Client: My target is human protocadherin gamma-B6, cadherin domain: SRDEYRISLSENLPPGSPVLQVTATDQDEGVNAEINYYFRSTAQSTKHMFSLDEKTGMIKNNQSFDFEDVERYTMEVEAKDGGGLSTQCKVIIEILDENDNSPEI

My starting nanobody, numbered sequentially along the chain: QVQLQESGGGLVQPGGSLRLSCAASGLTGSIYIESWYRQAPGKERELVATTFLRTGTPQYADSVKGRFTISRDNAKNTVSLQMNSLKPEDTAVYYCNLIFYVDGRYYHYWGQGTQVTVSS

Predicted complex (target, then binder):
């Protein structure tokens, strides 16, 4: 398991796009355990920009990014099993200037 | 220096089929999430299909569900989009988008796009 995810995104990413999937299982015995994922201690601006699928851990962007407005988002994601055990990780999303989106250069 | 190149686009009649492929070169890390997007003239780019490395069932836009299938060939490090029962409204430039994990970080990369035209 990871305690930190860090991803760089182009500001041109369309709304509704997959950003990152967090996972809290695999190496543990909890093959049959149901895991649910939640945002924790997350700023309001971040909650507007991202959604988190409770069942899959998929994070998607709700809106287009603007590098000149916000260059970095930080959020914490908590994973809980049906027995009340929980883990958490930090997710850092950096927005890149659109010029890194030029495949012909 | 990751570069993505789509292939398999072209002109096809309504009801026909095409198979798009996305090949990555310059890859020094692991592919994590693969997606196909499309953009019709004058419209915003939209997500068509996504697949995941480890978990989850592939996800599809409602407009293509049941007609398109995304698949991955781990041995060739490629992702494909099988498009069946094509309709004129599927006409668009199709882009692949890959998320790579390199040196503790994840990066999104876009392909250059391949044209799909569905017309009689």

Consultant: The structures here, and every verdict on whether a mutation helps, hurts or preserves binding, are computed rather than measured.

Client: What happens with the binder's Tyr32 to Phe, in CDR1? The tyrosine rests against target Leu20 and Gln21 and hydrogen-bonds to the Gln21 backbone.

Consultant: The mutant ranks about level with the start, which remains the running best. Phe keeps only the Leu20 contact, so tyrosine's hydrogen bond seems to add little overall.

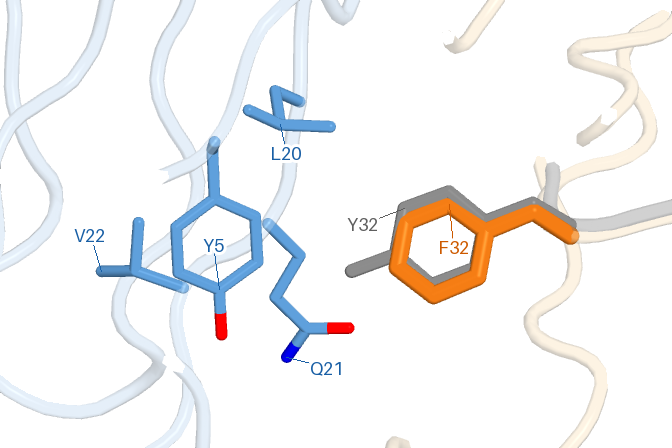
Tyr32 to Phe near target Leu20 and Gln21, with the old side chain gray, the new one orange and target residues blue. Each close-up shows one of several predicted models, with close polar atoms joined by dashes; some don't hold up in repeat predictions, and the text doesn't count them.

Client: And His108 to Ile, in CDR3? The histidine touches target Ile7, Leu9 and Leu13 and hydrogen-bonds to the Val19 backbone.

Consultant: Predicted affinity decreases sharply. No reliable binding arrangement emerges, so there are no new contacts to read. Despite its greasy neighbors, this position may need a polar side chain.

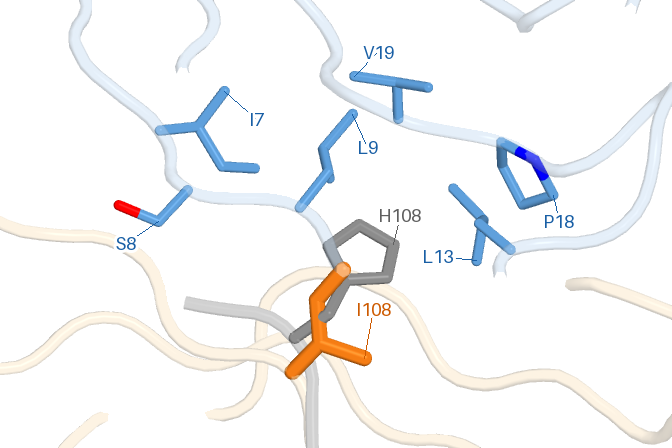
His108 to Ile, with target Ile7, Leu9, Leu13 and Val19.

Client: What about Pro58 to Thr, in CDR2, where the proline makes no lasting contact with the target?

Consultant: The ranking hardly moves, so Pro stays. Thr also sits clear of the target, and binder His108 loses its contact with target Ile7 at no evident cost.

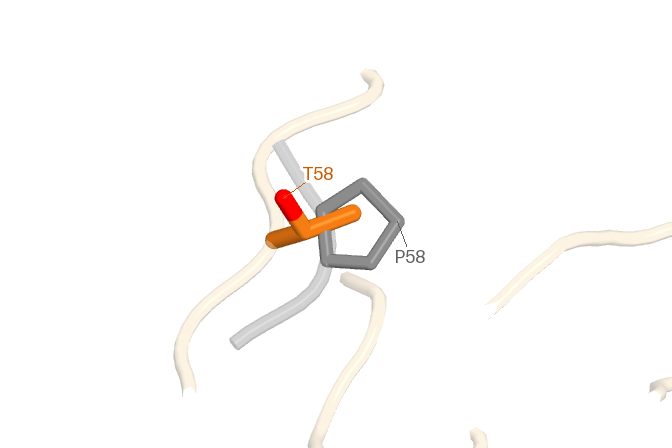
Pro58 to Thr, with no target residue close enough to draw.

Client: Suppose Tyr32, beside target Leu20 and Gln21, goes to His?

Consultant: That mutant outperforms the start in silico and becomes the running best. His keeps both contacts and the hydrogen bond to the Gln21 backbone. Contacts alone don't explain the gain, though a smaller polar ring may fit more comfortably.

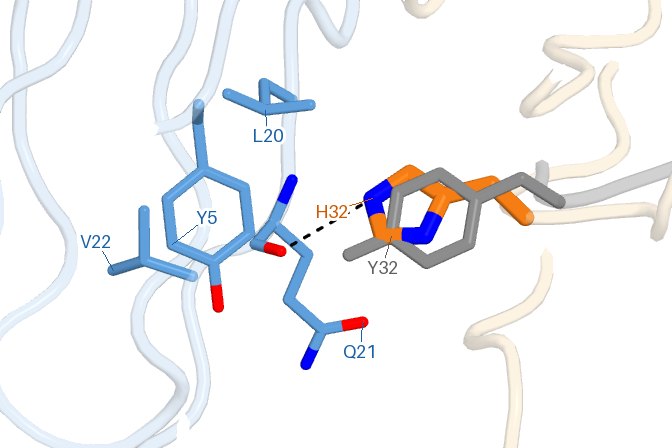
Tyr32 to His, beside target Leu20 and Gln21.

Client: How does Tyr106 to Trp fare? This CDR3 tyrosine lies against target Tyr5, Ile7 and Leu20, and its backbone hydrogen-bonds with those of Arg6 and Ser8.

Consultant: It is predicted to bind more weakly than the running best. Trp keeps the backbone pairing and touches Tyr5, Arg6 and Ile7, but leaves Leu20. The binder shifts and its His32 loses hold of target Leu20 and Gln21, suggesting that the larger ring is awkward to accommodate.

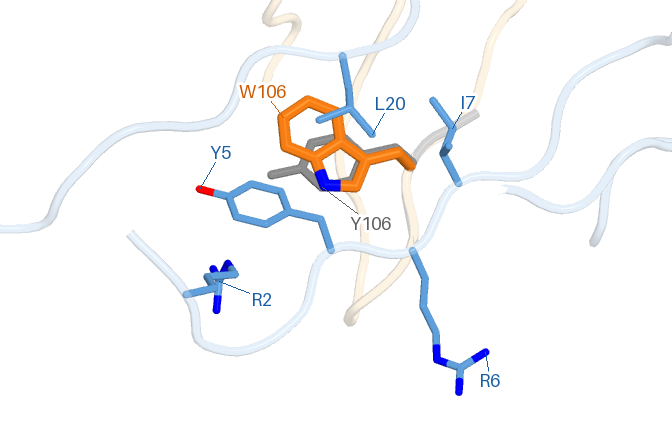
Tyr106 to Trp, among target Tyr5, Arg6, Ile7 and Leu20.

Client: And Ser35 to Gly, in CDR1? The serine only grazes target Pro18.

Consultant: The mutant ranks lower. Gly has no stable target contact, but so small a loss hardly explains the result. Glycine's flexibility might loosen the binder locally.

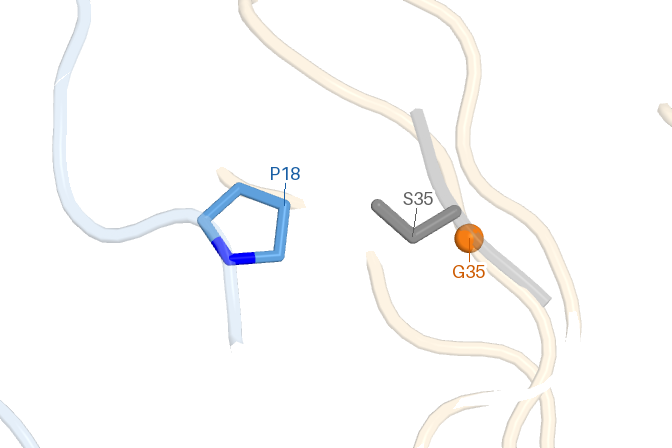
Ser35 to Gly, near target Pro18.

Client: What does Tyr109 to Arg do? That CDR3 tyrosine has no consistent contact with the target.

Consultant: Predicted affinity increases, and Arg109 joins His32 in the running best. The arginine lies against target Pro103, near the end of the chain. Its long, flexible side chain may supply reach that tyrosine lacks.

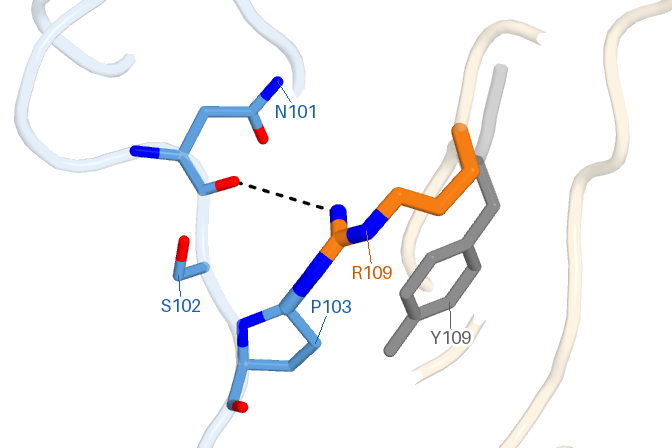
Tyr109 to Arg, near target Asn101, Ser102 and Pro103.

Client: With Arg109 in place, what about Tyr106 to Trp? Here the tyrosine has the same packing and backbone pairing, plus a hydrogen bond to target Arg2.

Consultant: The mutant is much less likely to bind, by the model. Trp touches Tyr5, Ile7 and Leu20 but loses the Arg2 bond and the backbone pairing. Binder Ile99 gains a contact with target Pro18, while His32 again lets go of Leu20 and Gln21. The extra bulk appears to disturb both loops.

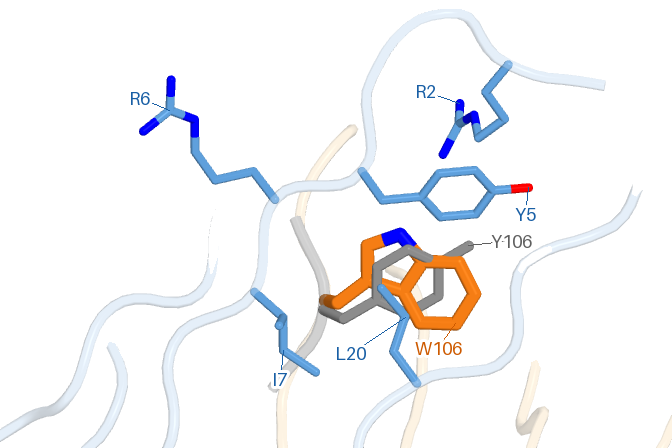
Tyr106 to Trp in the Arg109 background, with target Arg2, Tyr5, Arg6, Ile7 and Leu20.

Client: And Phe52 to Tyr, in CDR2, where the ring sits against target Met58?

Consultant: Predicted affinity is essentially unchanged, so Phe stays. Tyr keeps Met58 and also touches target Gln21. There seems to be room for a hydroxyl but little reward for it.

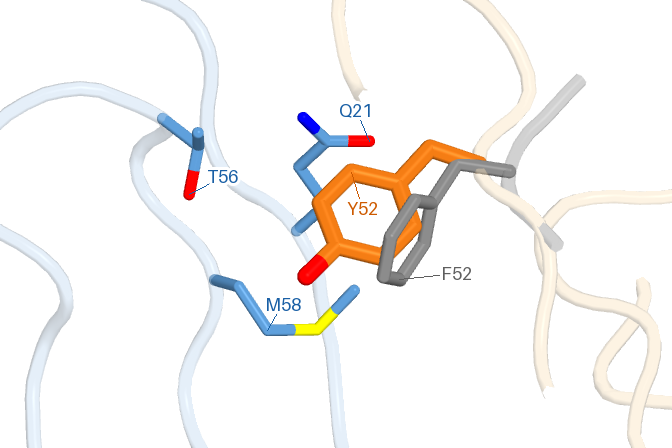
Phe52 to Tyr, beside target Gln21 and Met58.

Client: How about His32 to Asn? The histidine touches target Leu20 and Gln21 and bonds to the latter's backbone.

Consultant: The two rank about equally, and His is retained. Asn keeps the Gln21 contact and bond but loses Leu20. Binder Ile33 and Phe52 now touch Gln21, and binder Arg54 reaches target Thr23, which may compensate. A ring seems unnecessary here.

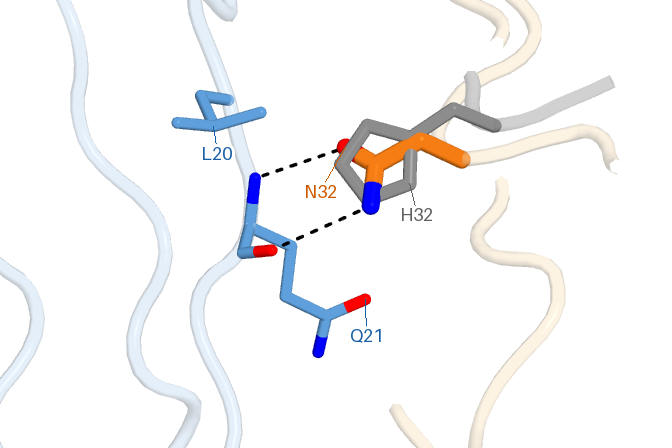
His32 to Asn, beside target Leu20 and Gln21.

Client: And His32 to Arg, starting from those same histidine contacts?

Consultant: It underperforms the running best in silico. Arg makes no sustained contact with the target. It can donate hydrogen bonds, but is probably too long and mobile to settle against the Gln21 backbone.

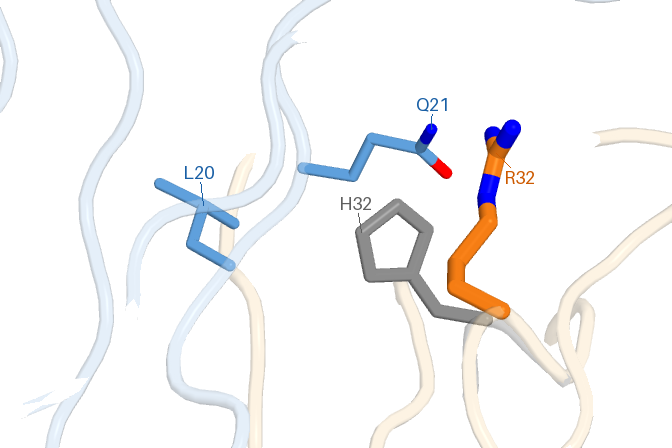
His32 to Arg, near target Leu20 and Gln21.

Client: What of His108 to Gln? In the running best, this histidine touches target Leu9 and hydrogen-bonds to both the backbone and side chain of Ser10.

Consultant: The mutant is predicted to bind more tightly, so Gln108 is carried forward with His32 and Arg109. Gln keeps Leu9 and the Ser10 backbone bond, dropping the side-chain bond. The contacts don't account for the gain, but a flexible amide may meet that backbone at a better angle.

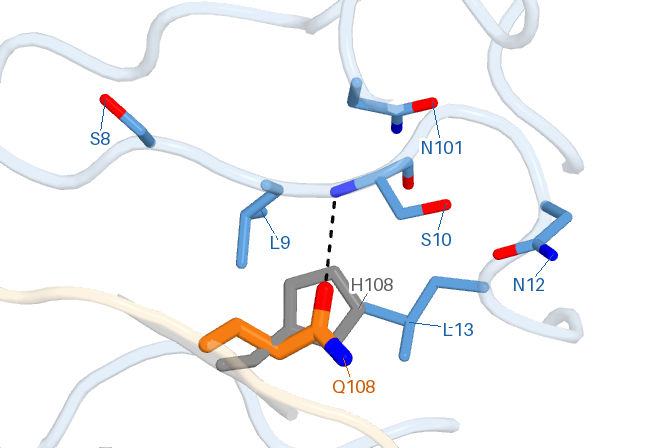
His108 to Gln, with target Ser8, Leu9, Ser10 and Leu13.

Client: What about Tyr106 to Val? The tyrosine now touches target Tyr5, Arg6, Ile7 and Leu20, bonds to Arg2 and pairs with the Arg6 and Ser8 backbones.

Consultant: It ranks far lower. Val keeps the backbone pairing and touches Arg6 and Ile7, but loses Arg2, Tyr5 and Leu20. Binder Arg105 also stops packing against target Arg6, and Gln108 loses its Ser10 bond. Valine suits strands, but is probably too short to span this patch.

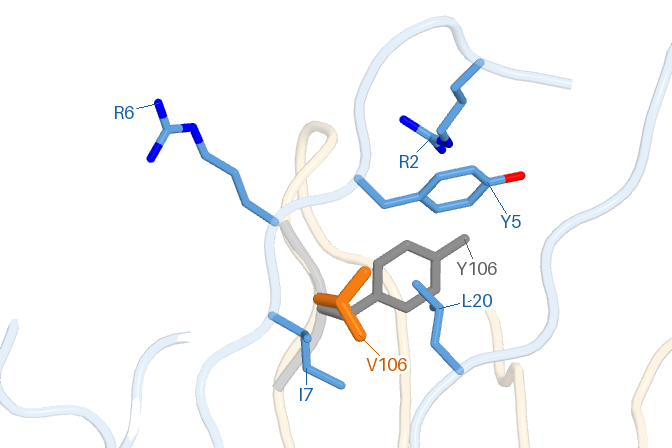
Tyr106 to Val, with target Arg2, Tyr5, Arg6, Ile7 and Leu20.

Client: And the neighboring Tyr107 to His? That tyrosine just brushes target Ile7 and Ser8.

Consultant: The mutant performs comparably in silico, so Tyr stays. His brushes the same two residues, suggesting that this side chain contributes little.

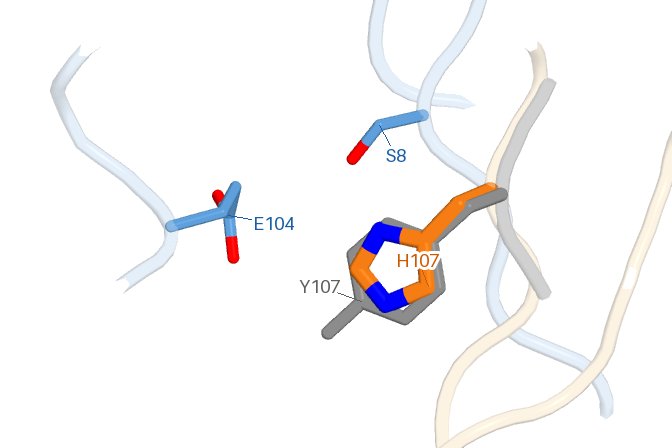
Tyr107 to His, near target Ser8 and Glu104.

Client: What if His32, still on target Leu20 and Gln21, goes back to Tyr?

Consultant: Predicted affinity decreases. Tyr keeps Leu20 and the Gln21 backbone bond but no longer packs against Gln21, and binder Ile33 loses target Met58. This supports the idea that a compact residue seats CDR1 better.

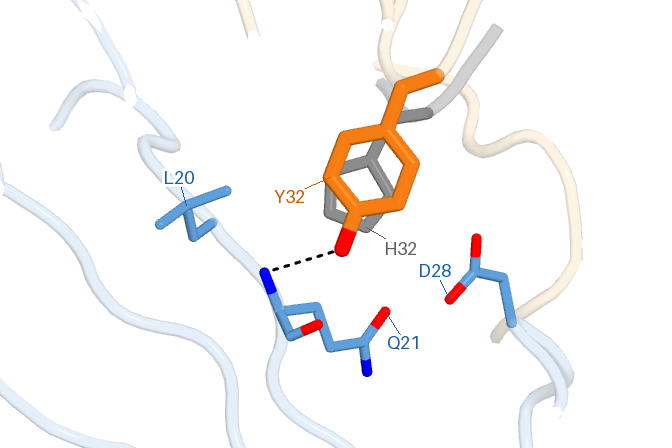
His32 to Tyr, with target Leu20, Gln21 and Asp28.

Client: And Tyr106 to Ile, given the tyrosine's Arg2 bond, its backbone pairing and its contacts with target Tyr5, Arg6, Ile7 and Leu20?

Consultant: By the model, it is less likely to bind than the running best. Ile retains the backbone pairing but packs only against Ile7, which binder Ile99 stops touching. A hydrophobic side chain alone apparently cannot replace tyrosine's flat ring and hydroxyl.

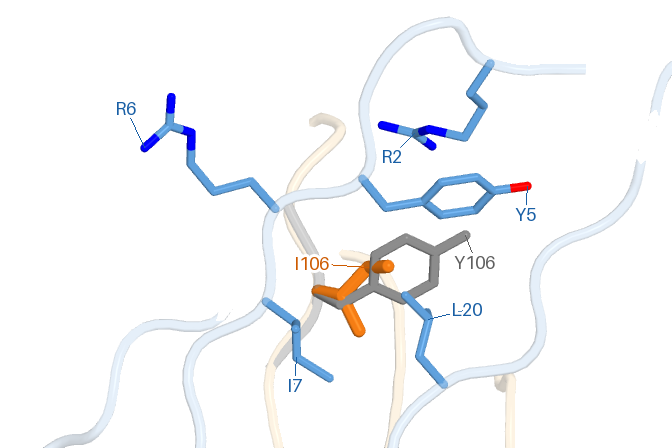
Tyr106 to Ile, with target Arg2, Tyr5, Arg6, Ile7 and Leu20.

Client: Which design comes out best overall?

Consultant: The one combining Tyr32 to His, His108 to Gln and Tyr109 to Arg, which ranks far above the start and has a confidently predicted interface: QVQLQESGGGLVQPGGSLRLSCAASGLTGSIHIESWYRQAPGKERELVATTFLRTGTPQYADSVKGRFTISRDNAKNTVSLQMNSLKPEDTAVYYCNLIFYVDGRYYQRWGQGTQVTVSS

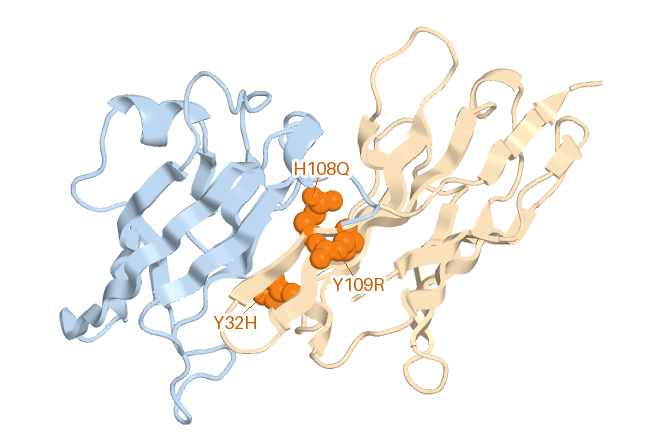
The final complex, with the target pale blue, the binder pale orange and side chains that differ from the start as orange spheres.

Client: So what does this target want from a binder?

Consultant: The predictions favor a CDR3 that pairs with the target's backbone at Arg6 and Ser8, with Tyr106 covering Tyr5, Ile7 and Leu20 and bonding to Arg2. They favor polar side chains facing exposed backbone: Gln108 at target Ser10, and a compact His or Asn at position 32 against target Gln21. Arg is preferred to Tyr at 109, though its Pro103 contact does not persist in the final model, leaving the reason uncertain.

Binder Ile33, Tyr37, Arg45, Leu47, Thr50 and Trp110 together cover the target's Pro14 and Pro18 region, and Arg105 forms a salt bridge with target Glu94, but no mutant tests them. Binder positions 52, 58 and 107 tolerate the mutations tried. The predictions argue against Trp, Val or Ile at 106, Ile at 108, Arg or a return to Tyr at 32, and Gly at 35.